# Reshaping a nanobody against a clostridial DUF3870 protein

Our target is a DUF3870 domain-containing protein from Clostridium.

Target sequence: MKKDNIFITGYAKLPKGITASQLYGGEIVIGIILNRYSSRILDAECSFVTDTAKKYAKELLVNKDLNDIDEIIADVEDNYFGMAKKSFIAVLTNCYEKYRIMVDRR

Starting nanobody, numbered sequentially along the chain: QVQLQESGGGLVQAGGSLRLSCTYSGQTFIIIGMGWFRQAPGKERETVATIYWKRGRTQYADAVKGRFTISRDNAKDTVYLEMNSLKPEDTAVYYCASGGAGGFPELYKNWGQGTQVTVSS

Predicted starting complex, target first:
């Protein structure tokens, strides 16, 4: 039986020399729970070090449509000023590509 | 596997115009954004203009804003760069790229071979 809500992950490399790179083996990970039919994001967590950065990532993503990935990435470019900005964009892109492959597969 | 082919480069006098074209083939359902990038000898590759696939939002480097226009034609699988009021400092190899998004060249997965633009004074 297919559930409405699914879990997907995304991965990307972290910049050298930040604390998260030392803690997570050089990668950033995001987990996303979303409705498979509407692509609406219900919950998200990114492996940032600080609780504030994790909360920011969650709040940026929750209630967004993952198929509007261009608007999500534009929001990150305009409003996220942390050292992991490129990695954050990369991990979101990875998540979107995985979701599209799953949907297009049927 | 996406393939990209640039065209339209050449030699032009300062103040002139050129239009670059980039055609792509392969899987299109994973394209989030495309862009034009350039590299002058001895310099790092830099972002010129980017465009998002779905809604066509554009971004430009400050050095080209108001002079260059990126656009796309989804029916022809083509992205354009219209370059007006060209300056000698615009001289570079121009590359089309896809498989990424935003203004960071290292996030793009697929690259064309490049087309030379030379602006004489």
């Amino acid at each position: 039986m297919k559930k409405d809500n699914i879990f997907i992950t995304g991965y990307a490399k972290l910049p050298k020399g930040i604390t998260a790179s030392q803690l997570y083996g050089g990668e950033i990970v995001i987990g996303i729970i979303l409705n498979r039919y509407s692509s609406r994001i219900l919950d998200a967590e990114c492996s940032f070090v600080t609780d504030t950065a994790k909360k920011y990532a969650k709040e940026l993503l929750v209630n967004k449509d993952l198929n509007d990935i261009d608007e999500i990435i534009a929001d990150v470019e305009d409003n996220y000023f942390g050292m992991a900005k490129k990695s954050f964009i990369a991990v979101l892109t990875n998540c979107y590509e995985k979701y599209r492959i799953m949907v297009d597969r049927r | 596997q996406v393939q990209l082919q640039e065209s339209g480069g050449g030699l032009v006098q300062a103040g002139g115009s050129l239009r670059l074209s980039c055609t792509y083939s392969g899987q299109t359902f994973i394209i989030i954004g495309m862009g034009w990038f350039r590299q002058a000898p001895g310099k790092e590759r830099e972002t010129v203009a980017t465009i998002y696939w779905k809604r066509g939002r554009t971004q430009y480097a400050d050095a080209v804003k108001g002079r260059f226009t990126i656009s796309r034609d989804n029916a022809k699988d083509t992205v354009y760069l219209e370059m007006n009021s060209l300056k000698p400092e615009d001289t570079a190899v121009y590359y089309c790229a896809s498989g990424g998004a935003g203004g960071f060249p290292e996030l793009y997965k697929n690259w064309g071979q490049g087309t030379q633009v030379t602006v004489s004074s």

Every structure here is computed rather than measured, and so is every verdict on whether a change strengthens, weakens or preserves binding.

## 1. Phe104Tyr

The predicted grip of the Phe104Tyr mutant neither tightens nor loosens. In the binder's CDR3 loop, phenylalanine rests against target Lys85, Lys86 and Ile89. Tyrosine keeps the latter two, while neighbouring binder Gly103 loses its backbone hydrogen bond to target Glu77. Either ring apparently serves, and the starting design remains our reference, the best design so far.

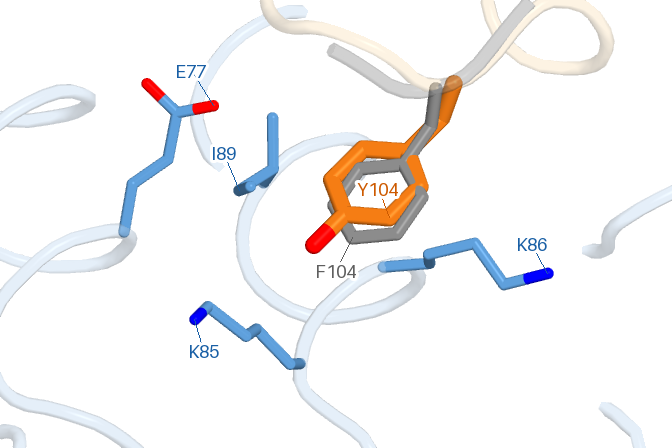
Phe104Tyr, with the old side chain gray, the new one orange, and target Glu77, Lys85, Lys86 and Ile89 blue. These views use one predicted model apiece and draw its polar contacts as dashes; the description keeps to bonds found in a majority of the models.

## 2. Leu107Asp + Lys109Asn

Now, when it comes to Leu107Asp + Lys109Asn, predicted binding gets far worse. In the reference, these CDR3 residues supply packing against target Lys86 and Ile89 and a salt bridge to target Glu97, respectively. The mutant has no reliable placement. Putting a charge on a greasy contact could explain that, as could removing the bridge.

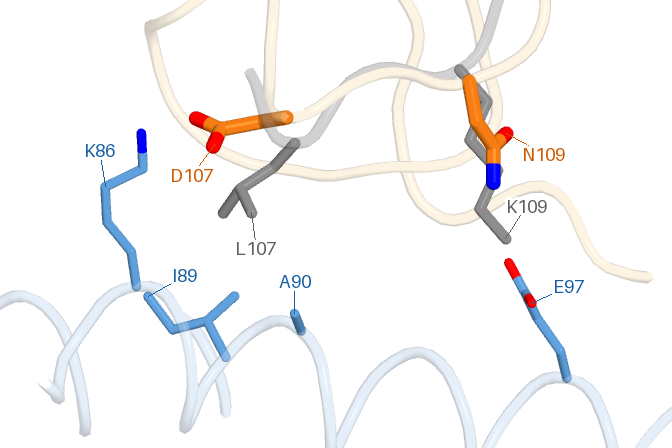
Leu107Asp + Lys109Asn beside target Lys86, Ile89, Ala90 and Glu97.

## 3. Ile30His + Ala101Ser + Leu107Tyr

The Ile30His + Ala101Ser + Leu107Tyr change seems to hurt predicted binding badly. Beforehand, binder Ile30 in CDR1 touches target Glu97, binder Ala101 meets target Ile73, and binder Leu107 covers target Lys86 and Ile89. All three replacements add polarity, but with no trustworthy complex we cannot apportion blame.

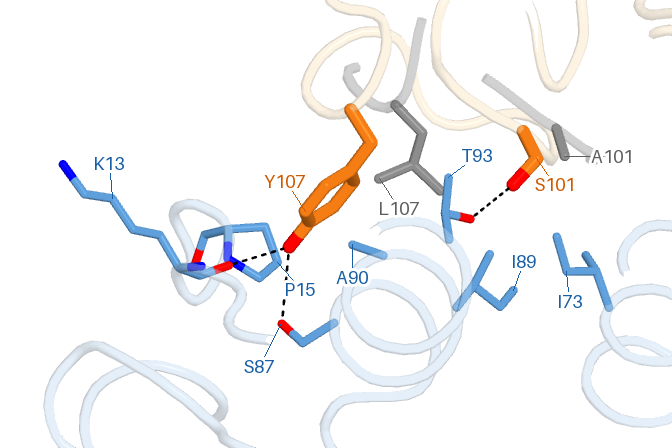
Leu107Tyr and Ala101Ser among target residues including Ile73, Ile89, Ala90 and Thr93.

## 4. Glu106Gln

If we introduce Glu106Gln, we see steady binding in the prediction. Neutralising this CDR3 residue reduces its salt bridge with target Lys86 to a glancing touch, while binder Leu107 picks up target Ala90. The bridge therefore looks dispensable, and we keep the reference.

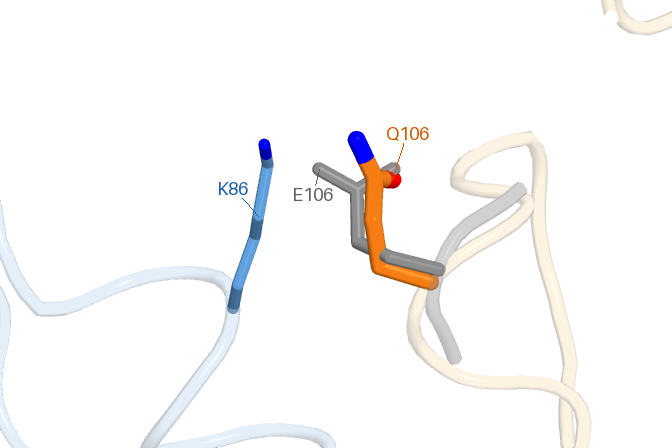
Glu106Gln next to target Lys86.

## 5. Tyr52Leu

The Tyr52Leu mutant is predicted to bind the target better. Here in CDR2, leucine keeps tyrosine's packing against target Asp70 and Ile73 but gives up the hydrogen bond to Glu77. Binder Lys54 gains a backbone hydrogen bond to target Asp70, and binder Ile32 and Leu107 gain packing, although binder Lys54 and Arg55 each lose a salt bridge. Perhaps a smaller side chain lets the loops settle more comfortably. This becomes the reference.

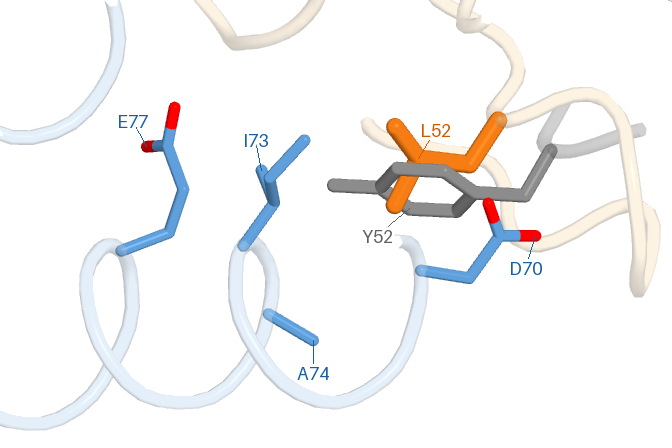
Tyr52Leu facing target Asp70, Ile73, Ala74 and Glu77.

## 6. Ile32Tyr + Gln59His + Phe104Gln

As far as modelled binding goes, Ile32Tyr + Gln59His + Phe104Gln is highly detrimental. In the reference, CDR1's Ile32 nestles among target Ile69, Thr93, Tyr96 and Glu97, whereas CDR2's Gln59 only grazes target Glu77. No convincing complex emerges afterwards. Crowding at binder position 32 and losing the ring at 104 are both plausible causes.

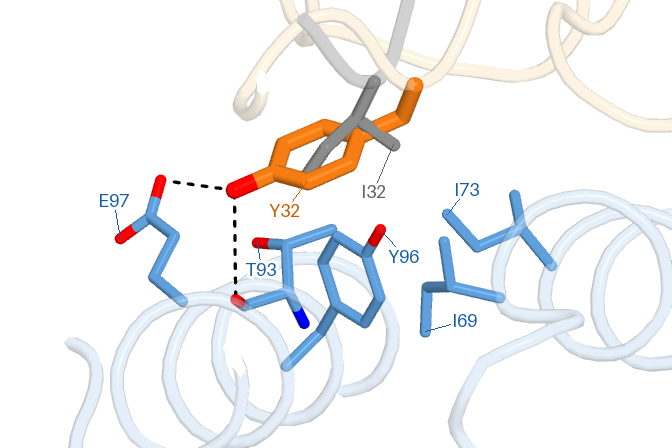
Ile32Tyr amid target Ile69, Ile73, Thr93, Tyr96 and Glu97.

## 7. Ile32Leu + Phe104Leu

The computed grip of the Ile32Leu + Phe104Leu mutant loosens sharply. The original side chains lie against the target around Ile69 and Lys86, respectively, and the mutant cannot be placed with confidence. Notice that both replacements are hydrophobic, which suggests that shape matters at one or both positions.

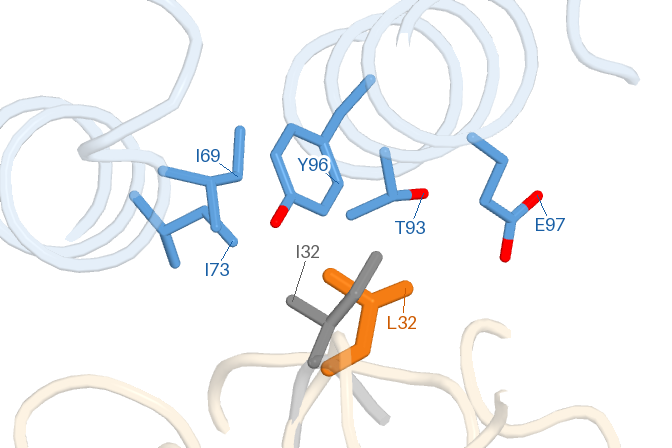
Ile32Leu, laid onto the reference pose, with target Ile69, Ile73, Thr93, Tyr96 and Glu97.

## 8. Arg55His + Gln59Lys + Glu106Leu

When it comes to Arg55His + Gln59Lys + Glu106Leu, expected binding gets much worse. In CDR2, histidine keeps arginine's backbone hydrogen bond to target Asp70 but loses its salt bridge to Asp68. Binder Leu106 cannot form the bridge to target Lys86. Binder Lys59 gains one to target Asp78, evidently too little compensation. Since neutralising position 106 was tolerated earlier, suspicion leans toward position 55.

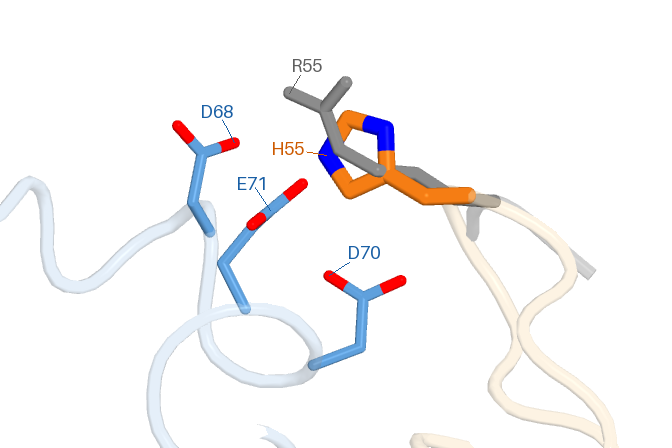
Arg55His beside target Asp68, Asp70 and Glu71.

## 9. Leu107Arg

The Leu107Arg change seems to hurt severely in the prediction. Leucine sits against target Lys86, Ile89 and Ala90; with arginine, no dependable pose remains. This single replacement points to a patch that prefers a compact hydrocarbon to a long cation beside the target's lysine.

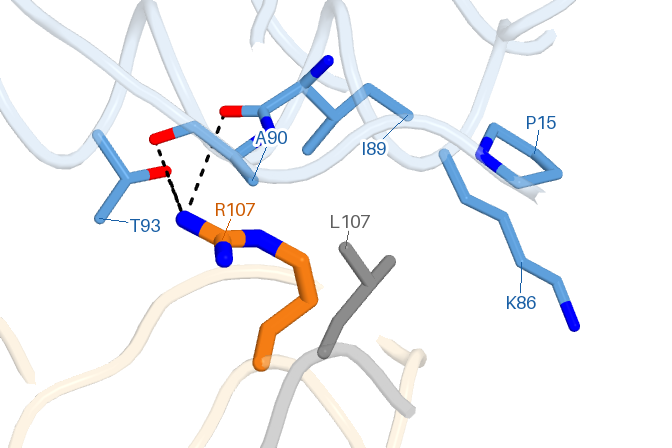
Leu107Arg with target Pro15, Lys86, Ile89, Ala90 and Thr93.

## 10. Leu52Phe + Phe104Tyr

If we introduce Leu52Phe + Phe104Tyr, we see looser predicted binding. Binder Phe52 still meets target Asp70 and Ile73, but several contacts that arrived with leucine disappear, including binder Lys54's backbone hydrogen bond. Binder Tyr104 trades target Lys85 for Ile89. That replacement alone was neutral in the starting design, so the ring at 52 is the likelier burden.

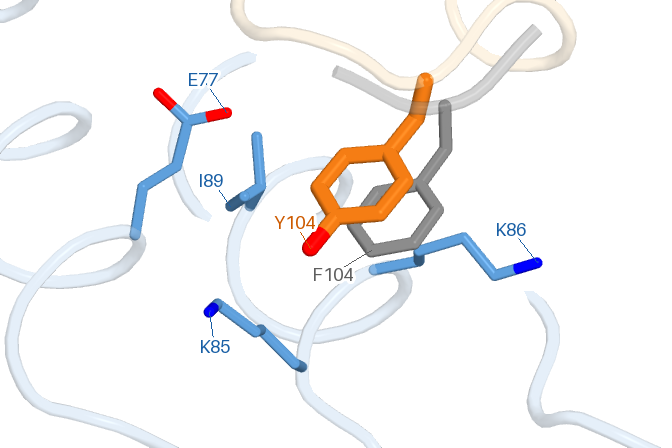
Phe104Tyr against target Glu77, Lys85, Lys86 and Ile89.

## 11. Leu52Tyr + Lys54Arg + Gly103Leu

The Leu52Tyr + Lys54Arg + Gly103Leu mutant is expected to bind the target worse. Tyrosine restores its hydrogen bond to target Glu77, and arginine forms a salt bridge with target Asp68. However, binder position 103 loses its backbone bond to Glu77, and binder Ile30 and Ile32 lose packing. Undoing the helpful Tyr52Leu may account for part of the decline.

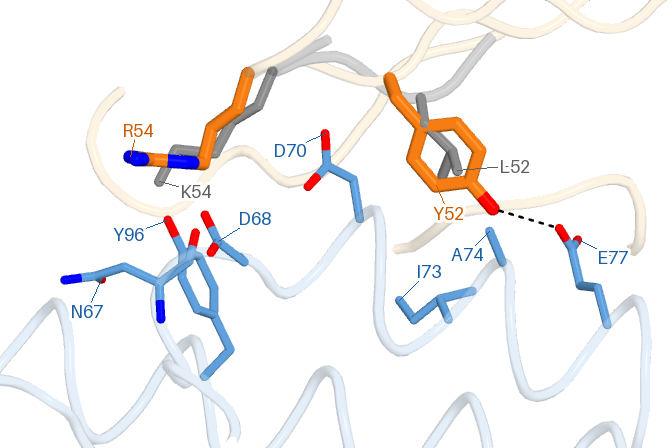
Lys54Arg and Leu52Tyr near target Asn67, Asp68, Asp70, Ile73 and Glu77.

## 12. Met34Ile + Gly100Thr + Gly103Thr

As far as predicted binding goes, Met34Ile + Gly100Thr + Gly103Thr is beneficial. Two CDR3 glycines acquire small side chains bearing hydroxyls. Binder Thr100 now hydrogen-bonds to target Thr93, while binder Thr103 keeps the backbone bond to target Glu77 and adds further hydrogen bonding and packing there. Position 34 in CDR1 makes no lasting target contact before or after. We cannot divide the credit, and all three replacements enter the reference.

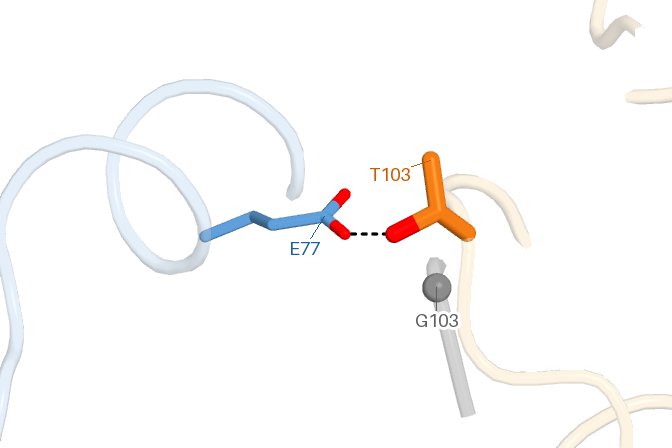
Gly103Thr alongside target Glu77.

## 13. Phe104Tyr + Leu107Tyr

The modelled grip of the Phe104Tyr + Leu107Tyr mutant loosens drastically. In the reference, both binder residues press on target Lys86 and Ile89, with Phe104 also reaching Glu77 and Lys85. The mutant finds no credible pose. Tyrosine was once tolerated at 104, so its bulk at 107 is the stronger suspect.

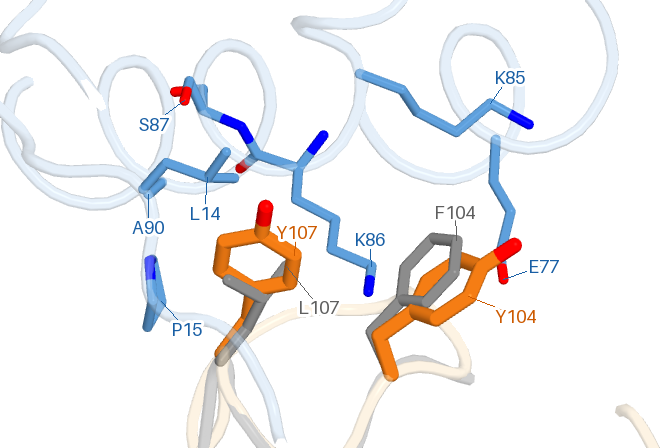
Leu107Tyr and Phe104Tyr, laid onto the reference pose, near target Pro15, Glu77, Lys85, Lys86 and Ala90.

## 14. Lys54Tyr + Arg57Tyr + Leu107Val

Now, with Lys54Tyr + Arg57Tyr + Leu107Val, computed binding gets far worse. We remove two CDR2 cations: Lys54, which pairs with target Asp65 and Asp68, and Arg57, which pairs with target Glu71. We also shorten the side chain reaching target Lys86 and Ile89. The resulting placement is too uncertain to separate lost charge from lost packing.

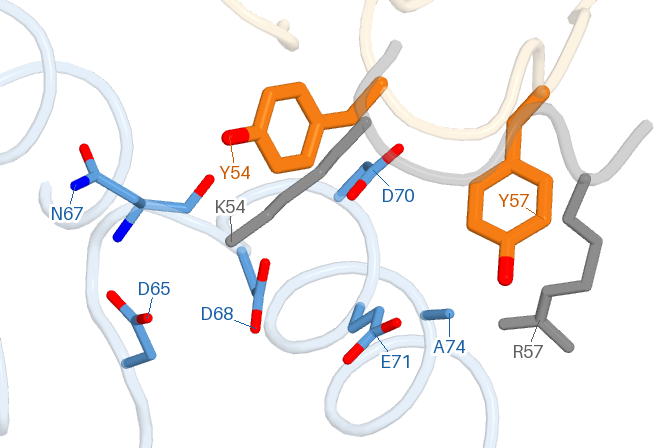
Lys54Tyr and Arg57Tyr near target Asp65, Asp68, Asp70 and Glu71.

## 15. Ile30Leu + Leu52Asp

The Ile30Leu + Leu52Asp change seems to help predicted binding. Binder Ile30 only brushes target Tyr96 and Arg100, whereas leucine settles against Glu97. Binder Phe29 and Arg55 gain backbone hydrogen bonds to target Tyr96 and Asp70, respectively, though some salt bridges and binder Thr100's hydrogen bond disappear. Curiously, binder Asp52 lies against target Asp70, where we would expect repulsion. Both replacements go forward into the reference.

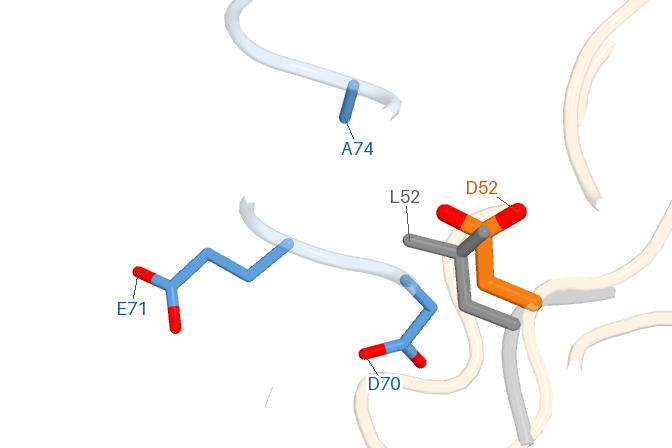
Leu52Asp beside target Asp70, Glu71 and Ala74.

## 16. Asp52Leu

If we introduce Asp52Leu, we see steady modelled binding. Leucine removes the like-charge pairing and lies against target Asp70 and Glu71, while binder Arg57 switches its salt bridge from target Asp78 to Glu71. Because reverting position 52 changes little, Ile30Leu probably supplies the previous gain. The reference keeps Asp52.

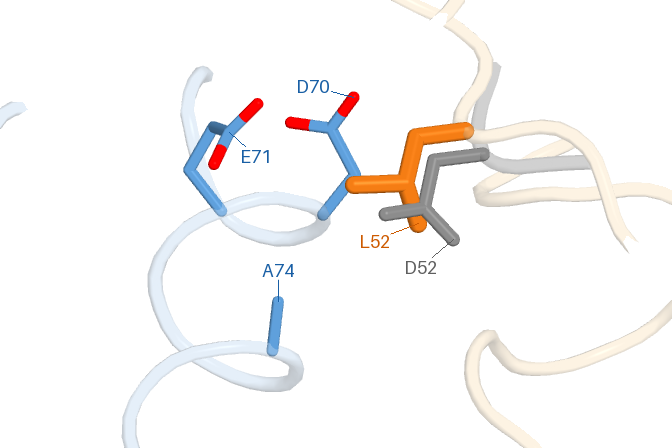
Asp52Leu beside target Asp70, Glu71 and Ala74.

## 17. Arg55Tyr + Gly102Asn

The Arg55Tyr + Gly102Asn mutant is predicted to bind far worse. Tyrosine hydrogen-bonds to target Asp68 and still touches Glu71, but the positive charge and the backbone bond to target Asp70 are gone. Binder position 102 merely skims target Glu77 either way, although losing glycine's flexibility could also matter.

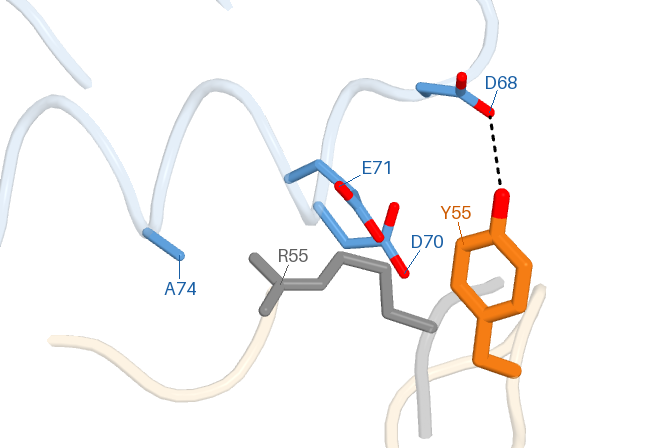
Arg55Tyr with target Asp68, Asp70, Glu71 and Ala74.

## 18. Arg55Ser

As far as expected binding goes, Arg55Ser is strongly detrimental. Arginine lies along target Asp70 and Glu71; serine holds no consistent contact, and the nanobody adopts a different pose. Here position 55 is isolated, and we can infer that this acidic stretch favors a long, positive side chain.

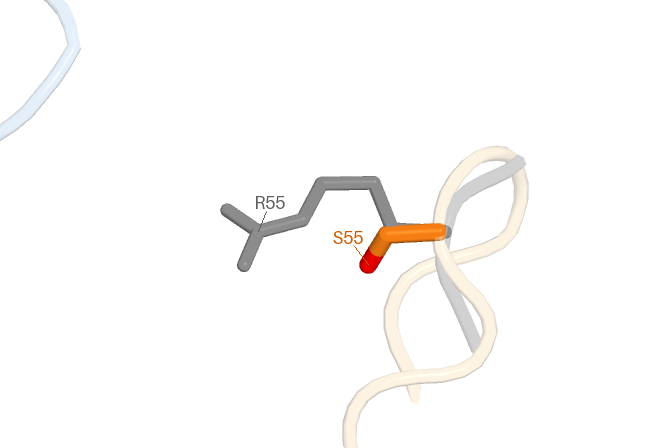
Arg55Ser, with the old binder laid onto the new pose and no target residue near enough to draw.

## 19. Leu107Arg

The predicted grip of the Leu107Arg mutant again loosens greatly. Leucine's packing against target Lys86 and Ile89 gives way to no reliable complex, so the gains elsewhere apparently do not make arginine acceptable here.

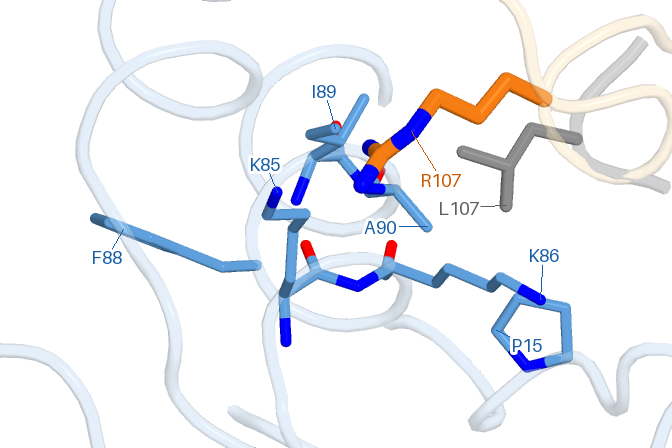
Leu107Arg, laid onto the reference pose, near target Pro15, Lys86, Ile89 and Ala90.

## What this target wants

The best design is mutant 15, which is predicted to bind far better than the start and carries Ile30Leu + Met34Ile + Tyr52Asp + Gly100Thr + Gly103Thr.

Final sequence: QVQLQESGGGLVQAGGSLRLSCTYSGQTFLIIGIGWFRQAPGKERETVATIDWKRGRTQYADAVKGRFTISRDNAKDTVYLEMNSLKPEDTAVYYCASGTAGTFPELYKNWGQGTQVTVSS

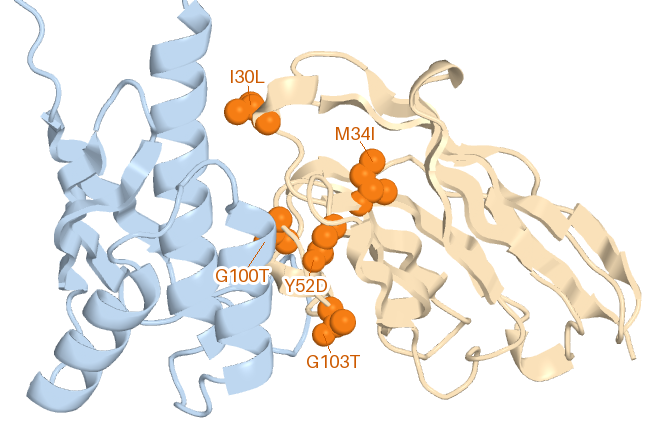
The final complex, with the target pale blue, the binder pale orange, and side chains that differ from the start as orange spheres.

In CDR1, the predictions favor hydrophobic side chains: Phe29 against target Arg100, Ile101 and Asp104, Leu30 against target Glu97, and Ile32 among target Ile69, Thr93 and Tyr96.

In CDR2, they favor positive charge facing the target's acidic stretch from Asp68 to Asp78. The case is clearest for binder Arg55 and less direct for Lys54 and Arg57. Binder position 52 does better with leucine or aspartate than with an aromatic ring.

In CDR3, they favor Leu107 and a ring at 104 over target Lys86 and Ile89. Binder Thr103 suits target Glu77, though its benefit is seen only together with binder Thr100 and Ile34. The charge on binder Glu106 appears optional.

Above all, the predictions argue against giving up binder Arg55 or Leu107: every mutant that replaces either fares far worse. The same holds for binder Ile32, although it is only ever replaced alongside other residues.